# Fitting a minibinder to a muconolactone isomerase domain

A site that combines a hydrophobic groove with the exposed edge of a β-sheet poses two chemical problems at once. The groove offers nonpolar surface to bury, while the sheet edge offers backbone groups whose hydrogen bonds demand precise alignment. The target here, a muconolactone isomerase domain-containing protein, presents both to a 94-residue minibinder.

Target sequence: MRMMLRLQVPAEAGSQAMRAGRIGPLMQDLMKRVQPEAAYFHEQNGMRGASIVFDLESPALMPAIAEPLYQELGATVEFLPVMNMEDMQQALAEVQPDS

Starting binder: SDPEQAAADADQAFAAVFLVLWEFSERGGEMDEAVDFIKMEDGGPTVSVNNPRALAELVAHLKRHLEENPDLPPVERKALERTYRDLKAEAEAN

Modelled complex:
């Protein structure tokens, strides 16, 4: 299932993690787990964040993805099902009775 | 030639680019708005930058990062060097 992981990091906690050298290993582990197709950087309400699009094979994988971000960054983490254009085309095909 | 190693290399390349851009964005202000996205394409991660001034700063940051980290894993160095060349060419076209 195509999923967007949306994270936001408090500025001080993120800076502390970077200075402590914890961000590199954390991001390497995250990318290895989710194998993202895209990532977007943003800032909202003074907090830096990222939105990472990937294929979530099972909801049972969500704690392993999110917990390190909670613990190491103090991040807020949200998972949101999303569609690209191909997914939307497939959804339209499923409303056709004989396809 | 090994599909599993190629996939692992692509993920490692994406993570290396992501981390360098994350570190760059922590500089604050208009630097946080410099990068629209990283997208995984057949040739590896591709970076989009929407602000010409931030583009020049990111190019300088990538050059410095490559110079200061001579022992980068080859997959990561290759990805960052490609990102540097592509963004430098874009900066020179502006």
């Amino acid at each position: 299932m195509r999923m967007m992981l949306r994270l936001q990091v408090p500025a001080e906690a993120g800076s502390q993690a970077m200075r402590a050298g914890r961000i590199g290993p954390l991001m390497q582990d995250l990318m290895k787990r989710v194998q993202p197709e895209a990532a977007y950087f943003h800032e909202q309400n003074g907090m830096r964040g990222a939105s990472i699009v990937f294929d979530l094979e099972s909801p049972a994988l969500m704690p392993a993805i999110a917990e390190p971000l909670y613990q190491e960054l103090g991040a807020t983490v949200e998972f949101l099902p999303v569609m690209n254009m191909e997914d939307m085309q497939q959804a339209l095909a499923e409303v056709q009775p004989d396809s | 030639s090994d599909p599993e190693q190629a996939a692992a290399d692509a993920d490692q390349a994406f993570a290396a680019v992501f981390l360098v851009l994350w570190e760059f964005s922590e500089r604050g202000g208009e630097m946080d708005e410099a990068v629209d996205f990283i997208k995984m394409e057949d040739g590896g991660p591709t970076v989009s930058v929407n602000n010409p001034r931030a583009l020049a700063e990111l190019v300088a940051h990538l050059k410095r990062h490559l110079e200061e980290n001579p022992d980068l894993p080859p997959v990561e160095r290759k990805a960052l060097e490609r990102t540097y060349r592509d963004l430098k060419a874009e900066a020179e076209a502006n």

All structures and outcomes below are computed rather than measured, so every effect on binding is a prediction.

The binder's first helix lies between a target helix bearing Ile23, Met27 and Met31 and a target sheet bearing Leu7, Val9 and Phe41. The binder's first strand pairs with the edge of that sheet, along target residues Glu37 to Phe41. All mutations are in the binder.

## Round 1: Phe37Ala

Phe37, in the binder's strand, rests against target Tyr40. The Phe37Ala variant's affinity is estimated to be higher than that of the starting design, and the mutation is kept.

Alanine still touches Tyr40. A methyl group apparently suffices here, and removing the ring may let the paired strands settle together more easily.

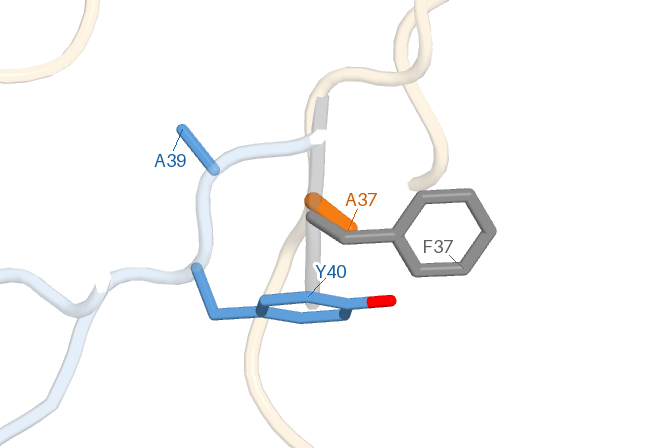
Phe37Ala beside target Ala39 and Tyr40, with the old side chain gray, the new one orange and target residues blue. Here and below, any dashes link polar atoms that lie close in one sampled model; some don't hold up in repeat predictions, and the text doesn't count them.

## Round 2: Ala7Met, Asp11Glu, Val35Tyr, Met40His

In the binder's helix, Ala7 grazes target Gln35 and Asp11 hydrogen-bonds to it. Loop residue Val35 meets target Tyr40 and Phe41, while strand residue Met40 pairs with the backbone of target Glu37. With all four mutations included, the binder is predicted to fall far short of the best design so far, and they are dropped.

No reliable bound arrangement emerges. A bulky tyrosine could crowd the sheet edge, but no single mutation can be blamed.

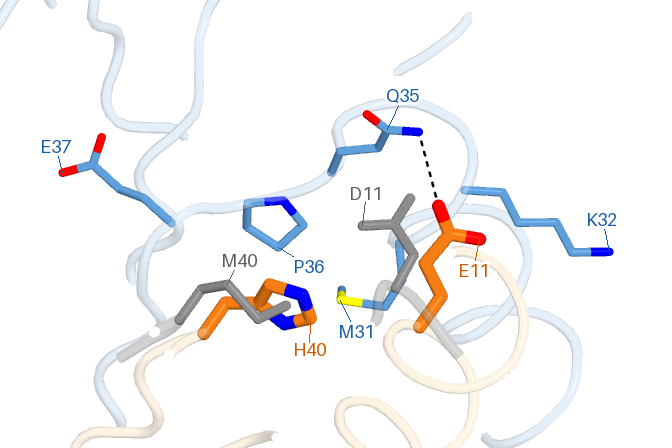
Asp11Glu and Met40His near target Met31, Gln35 and Glu37.

## Round 3: Asp11Leu, Gly29Leu, Asp32Pro, Asp36Ile

Binder Asp11 hydrogen-bonds to target Gln35, and strand residue Asp36 pairs with the backbone of target Phe41. Loop residues Gly29 and Asp32 have no consistent partner at this stage. Engineered into the best design so far, these mutations tighten predicted binding, and all four are carried forward.

Leu11 lies against Gln35 without the hydrogen bond, and Ile36 keeps its backbone pairing while also packing against Phe41. Elsewhere, target Ala39 trades contact with binder Phe14 for contact with Ile38, and binder Glu76 loses a hydrogen bond to target Gln28. Replacing carboxylates with hydrocarbon plausibly lowers the cost of shedding water, though the credit belongs to the group.

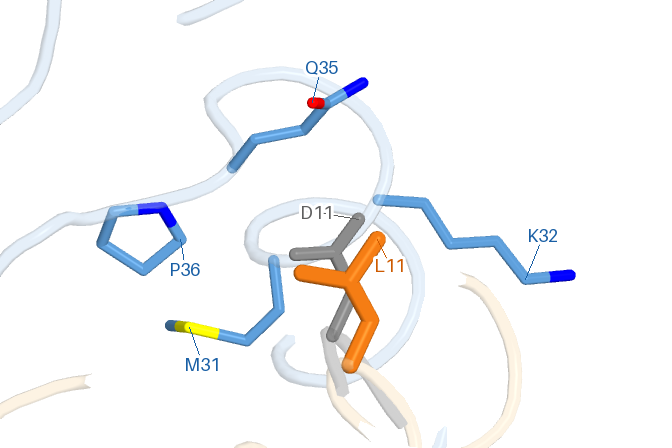
Asp11Leu beside target Met31, Lys32, Gln35 and Pro36.

## Round 4: Phe14Met, Ala15Gly, Leu19Lys, Glu23Tyr

Along the binder's helix, Phe14 touches target Met31 and Pro36, Ala15 target Gln28 and Met31, Leu19 target Ile23 and Gly24, and Glu23 target Met18. Built from the best design so far, the variant is predicted to be by far the weaker binder and is set aside.

Its position on the target is uncertain. Glycine tends to destabilize helices, and lysine brings charge to a nonpolar patch, so either could contribute.

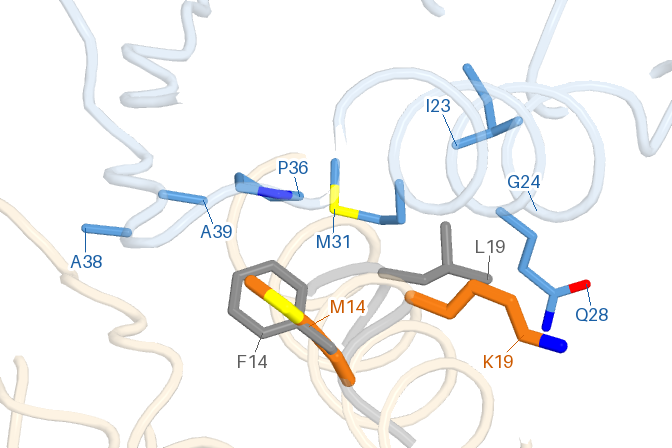
Phe14Met and Leu19Lys near target Ile23, Gly24, Met31 and Pro36.

## Round 5: Ala15Thr

Ala15 points from the binder's helix toward target Gln28 and Met31. With Ala15Thr, the binder is expected to bind more tightly, and threonine is retained.

Thr15 has the same partners, while binder Leu11 now reaches target Met31 and binder Glu26 reaches target Met18. The somewhat larger side chain may fill spare room and adjust how the helix sits.

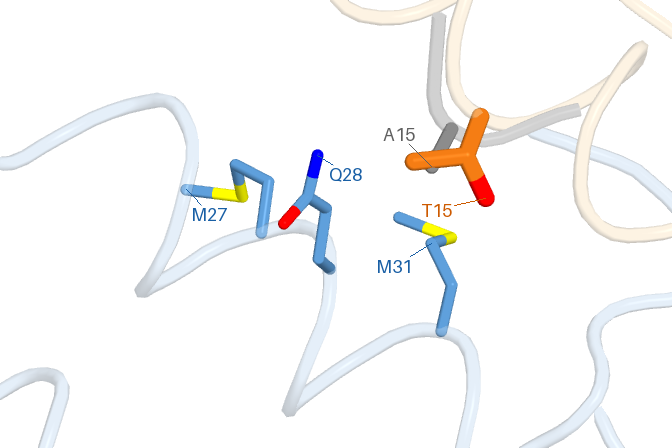
Ala15Thr beside target Met27, Gln28 and Met31.

## Round 6: Phe18Asn

Phe18 projects from the binder's helix into the groove, among target Met27, Met31, Ala39 and Phe41. The Phe18Asn variant's affinity is estimated to be far lower than that of the best design so far, so phenylalanine stays.

The variant cannot be placed on the target with confidence. The ring bridges the target's helix and sheet, and a short amide probably leaves a cavity while burying polar atoms without partners.

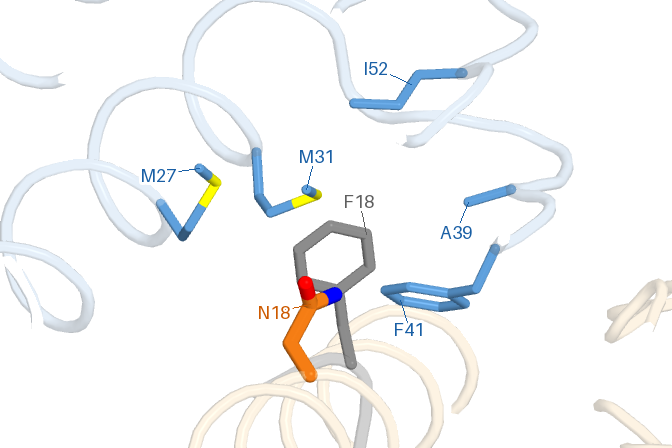
Phe18Asn, laid onto the earlier design's pose, among target Met27, Met31, Ala39, Phe41 and Ile52.

## Round 7: Glu26Ser

At the end of the binder's helix, Glu26 hydrogen-bonds to target Ser15 and touches target Met18 and Arg48. With Glu26Ser included, predicted binding tracks the best design so far closely, and the mutation is not adopted.

Ser26 gives up those contacts but hydrogen-bonds to Arg48 through its backbone. Either that bond compensates, or glutamate contributes little overall.

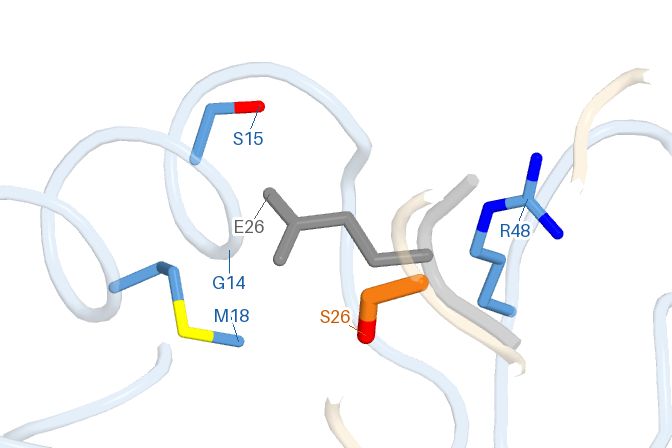
Glu26Ser near target Ser15, Met18 and Arg48.

## Round 8: Leu11Met, Trp22Ile, Ile38Thr, Lys39Ile

In the binder's helix, Leu11 touches target Met31, Lys32 and Gln35, and Trp22 occupies a pocket of target Leu7, Val9, Ile23, Met27 and Phe41. In its strand, Ile38 pairs with target Ala39 and Lys39 touches target Ala38. Introduced together, the mutations greatly loosen modelled binding and are discarded.

No dependable complex results. Isoleucine is hydrophobic but much smaller than tryptophan and may underfill the pocket, although the strand changes could matter too.

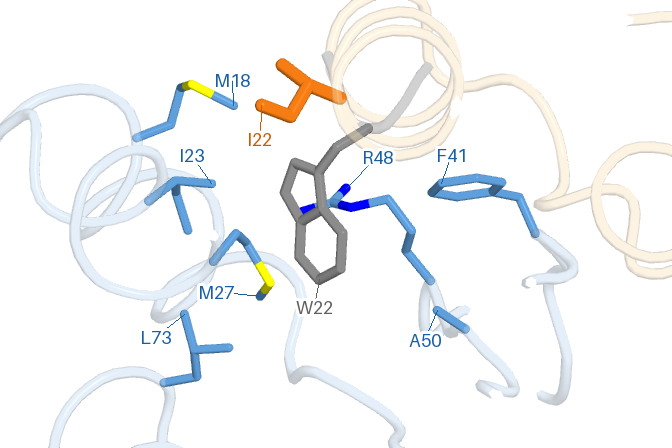
Trp22Ile, laid onto the earlier design's pose, near target Ile23, Met27, Phe41 and Leu73.

## Round 9: Leu19Met, Leu21Glu, Trp22Ser, Ile38Met

Binder Leu19 covers target Ile23, Gly24 and Met27, and binder Leu21 leans on target Phe41. Trp22 fills its pocket, and Ile38 pairs with target Ala39. Made from the best design so far, this variant is computed to be much the weaker binder and is not kept.

Its binding geometry is unresolved. A likely explanation is that serine vacates the pocket while glutamate sets a charge against Phe41, but these effects are not separated.

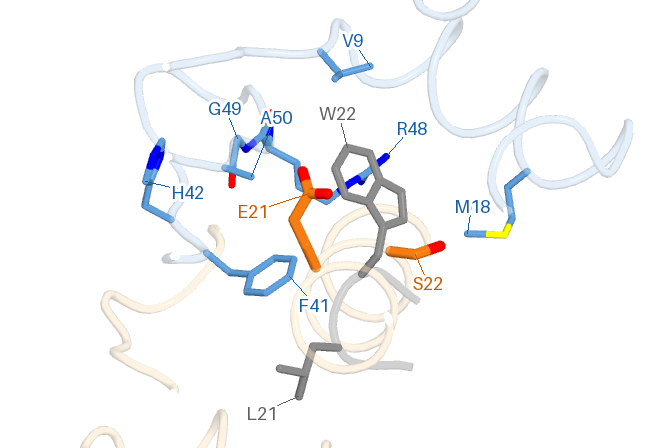
Trp22Ser and Leu21Glu, laid onto the earlier design's pose, near target Val9, Phe41 and Arg48.

## Round 10: Leu19Tyr

Binder Leu19 lies across the target helix at Ile23, Gly24 and Met27. With Leu19Tyr, the binder is expected to bind less tightly, so leucine remains.

Tyr19 keeps Ile23 and Gly24 but loses Met27. Glycine allows a close approach between helices, and a compact leucine may fit there better than a long, rigid phenol.

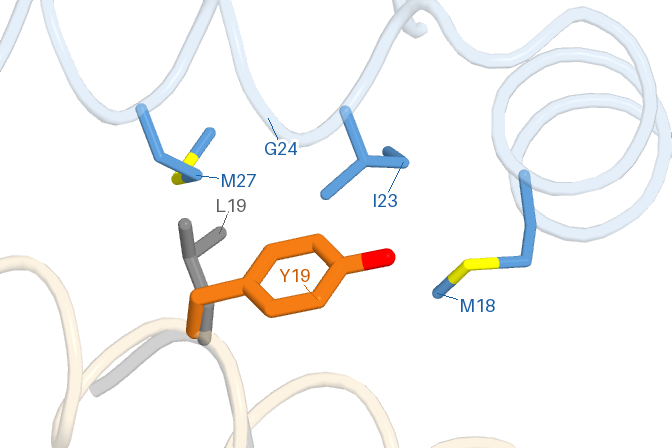
Leu19Tyr beside target Ile23, Gly24 and Met27.

## Round 11: Glu26Phe

Binder Glu26 lies against target Met18 and Arg48, with a hydrogen bond to target Ser15. The Glu26Phe variant's estimated affinity exceeds that of the best design so far, and the mutation is carried forward.

Phe26 gives up the hydrogen bond, retains Met18 and Arg48, and reaches target Val9. Because Val9 also borders binder Trp22, the ring probably extends the same hydrophobic cluster. Methionine and arginine are both common partners for aromatic faces.

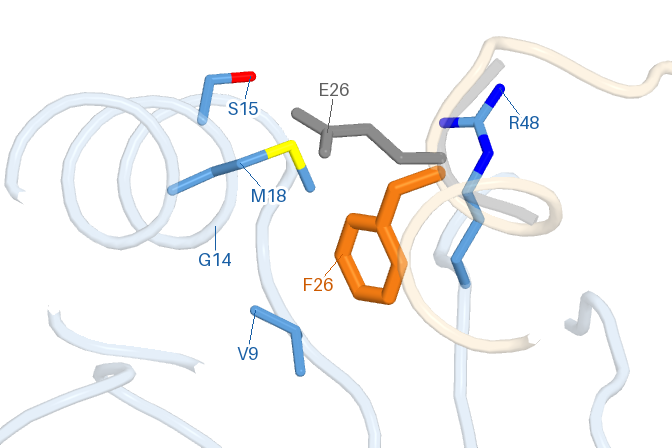
Glu26Phe among target Val9, Ser15, Met18 and Arg48.

## Round 12: Leu11Phe, Phe18Gln, Glu30Val, Lys39Gln

Binder Leu11 touches target Met31 and Gln35, and Phe18 sits among target Met27, Met31, Ala39, Phe41 and Ile52. Loop residue Glu30 has no lasting contact, and Lys39 only brushes the sheet edge. As long as this set is included, the binder is predicted to underperform the best design so far by a wide margin, and the set is rejected.

Gln18 retains only Met31, which binder positions 11 and 14 both lose, and the contacts of Thr15, Leu19 and Trp22 shift. Loss of the central ring is a plausible cause, consistent with round 6, but is not isolated here.

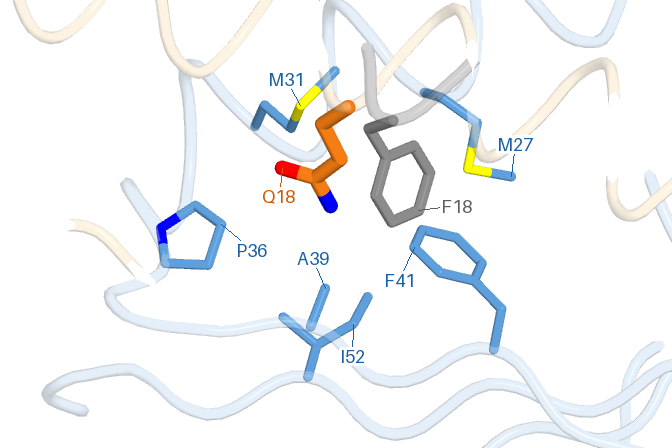
Phe18Gln among target Met27, Met31, Phe41 and Ile52.

## Round 13: Ile38Phe

In the binder's strand, Ile38 both touches target Ala39 and shares backbone hydrogen bonding with it. Engineered into the best design so far, Ile38Phe sharply loosens predicted binding, so isoleucine stays.

Phe38 preserves both interactions, so the contacts do not explain the loss. One possibility is that β-branched isoleucine supports the strand and its packing within the binder better than a ring can.

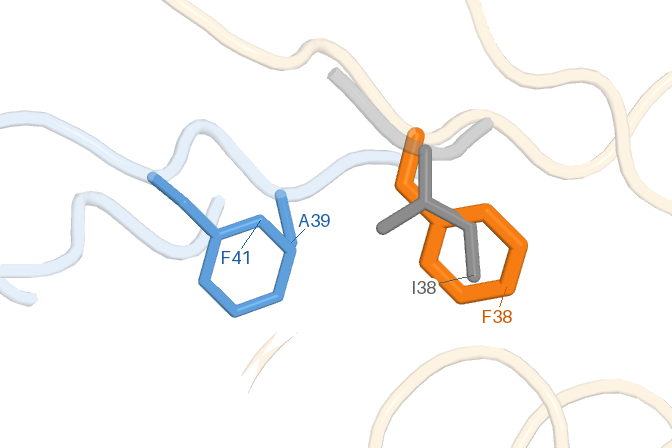
Ile38Phe beside target Ala39 and Phe41.

## Round 14: Phe26Leu

Binder Phe26 touches target Val9, Met18 and Arg48. Built from the best design so far, the Phe26Leu variant is modelled as the weaker binder and is dropped.

Leu26 keeps Met18 and Arg48 but misses Val9, while binder Trp22 picks up target Ala50. Hydrophobicity alone seems insufficient to match the reach and flat face of the ring.

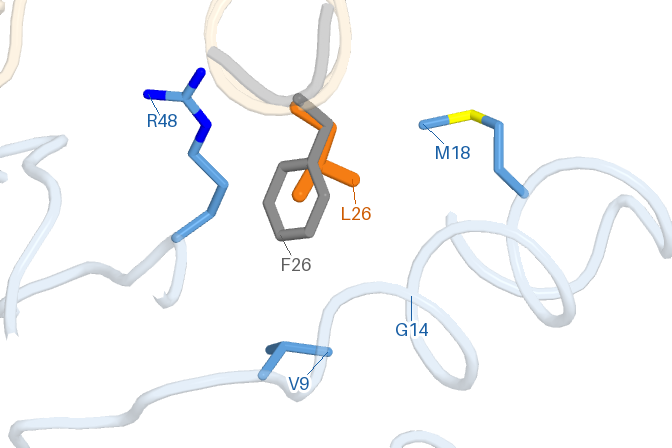
Phe26Leu near target Val9, Met18 and Arg48.

## Round 15: Met40Arg

Met40, in the binder's strand, lies against target Glu37 and pairs with its backbone. With Met40Arg, the binder is expected to bind about as tightly, and methionine is retained.

Arg40 preserves those interactions and adds a hydrogen bond to the backbone of target Pro36. Binder Leu11 also gains target Lys32, and binder Ser25 gains a hydrogen bond to target Arg48. Such polar bonds may yield little because they replace bonds to water.

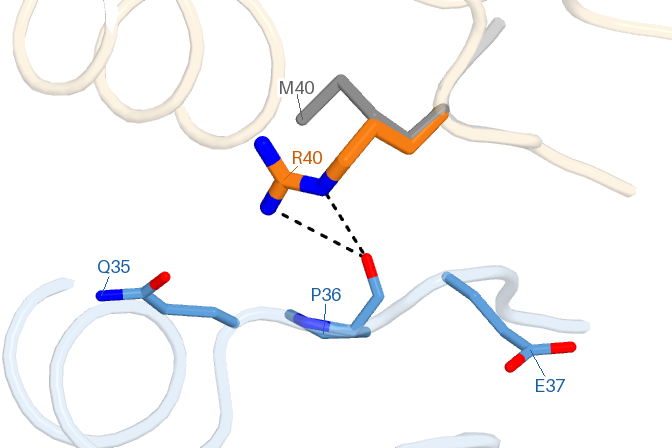
Met40Arg beside target Gln35, Pro36 and Glu37.

## Round 16: Gln12Glu, Trp22Phe, Ile38Thr, Lys39Pro

In the binder's helix, Gln12 has no regular target partner, while Trp22 fills a pocket that now includes target Leu73. Ile38 pairs with target Ala39, and Lys39 skims the sheet edge. The variant's affinity is estimated to be far below that of the best design so far, and none of the mutations is kept.

Phe22 stays in the pocket, gaining target Ala50 but losing Val9 and Leu73. Thr38 pairs with target Glu37 instead of Ala39, binder Ile36 loses its backbone pairing with target Phe41, and binder Ala37 leaves target Tyr40. Proline, which lacks an amide hydrogen and constrains the backbone, may distort the strand, though its share of the loss is unknown.

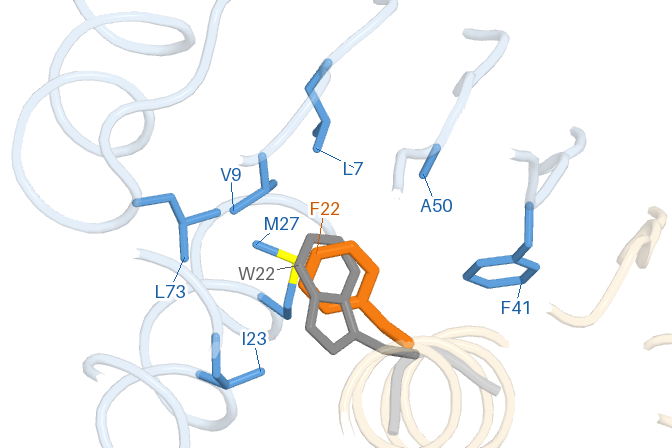
Trp22Phe among target Leu7, Val9, Phe41, Ala50 and Leu73.

## Round 17: Phe26Asp

The ring of binder Phe26 spans target Val9, Met18 and Arg48. With Phe26Asp included, the binder is predicted to underperform the best design so far, and phenylalanine stays.

Asp26 retains only Arg48, adding a hydrogen bond from its own backbone but no salt bridge. Binder Trp22 loses target Ile23 and Leu73, and binder Ser25 loses target Phe41. An opposite charge near arginine apparently cannot replace the nonpolar packing.

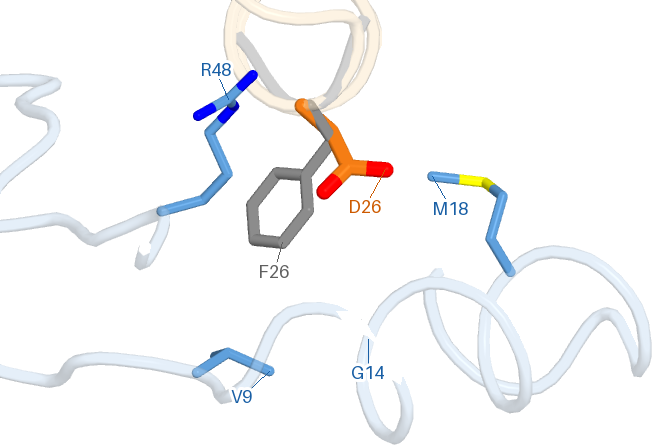
Phe26Asp near target Val9, Met18 and Arg48.

## Round 18: Leu19Phe, Phe26Leu, Arg27Ala, Ile38Glu

Binder Leu19 meets target Ile23, Gly24 and Met27, and Phe26 meets target Val9, Met18 and Arg48. Loop residue Arg27 grazes that same arginine, and Ile38 pairs with target Ala39. Introduced into the best design so far, the mutations greatly weaken predicted binding and are discarded.

The variant has no well-defined placement on the target. Phe26Leu is already unfavorable alone, and rounds 10 and 13 suggest that positions 19 and 38 are sensitive, so several penalties may combine.

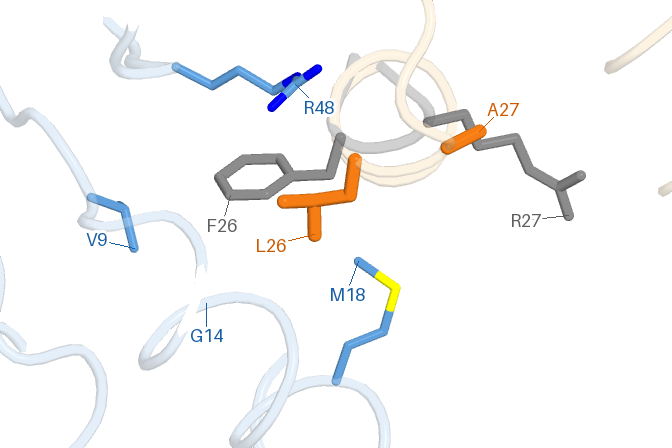
Phe26Leu and Arg27Ala, laid onto the earlier design's pose, near target Val9, Met18 and Arg48.

## What this target asks of a binder

The best design overall comes from round 11 and is predicted to bind far better than the start. It carries Asp11Leu, Ala15Thr, Glu26Phe, Gly29Leu, Asp32Pro, Asp36Ile and Phe37Ala.

Final binder: SDPEQAAADALQAFTAVFLVLWEFSFRGLEMPEAVIAIKMEDGGPTVSVNNPRALAELVAHLKRHLEENPDLPPVERKALERTYRDLKAEAEAN

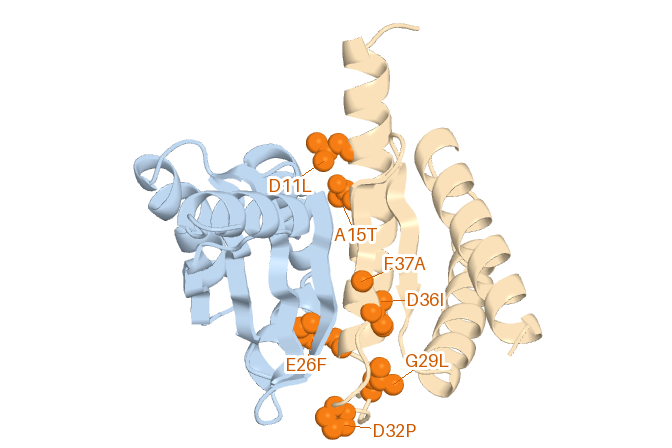
The final complex, with the target pale blue, the binder pale orange and side chains that differ from the start as orange spheres.

The predictions favor a helix with a continuous, largely nonpolar face. Binder Phe18 bridges the groove, Trp22 fills the pocket over target Leu7 and Val9, and Phe26 extends the cluster toward target Met18 and Arg48. Single mutations support the rings at positions 18 and 26, whereas the case for Trp22 rests on contacts and combined changes. Around these anchors, threonine is preferred to alanine at binder position 15 and leucine to tyrosine at 19, while Leu11 and Phe14 cover target Met31 and Leu21 covers target Phe41.

At the sheet edge, the predictions favor backbone pairing of binder positions 36, 38 and 40 with target Phe41, Ala39 and Glu37, respectively. Isoleucine suits position 38 and belongs to a favorable group of changes at 36. A small side chain suits 37, and 40 accepts methionine or arginine.

The changes to avoid, on these predictions, are polar residues in place of the aromatic anchors, bulky rings at binder positions 19, 37 and 38, and probably anything that shifts the strand out of register. Added hydrogen bonds at the rim offer little predicted benefit compared with well-fitted packing in the groove.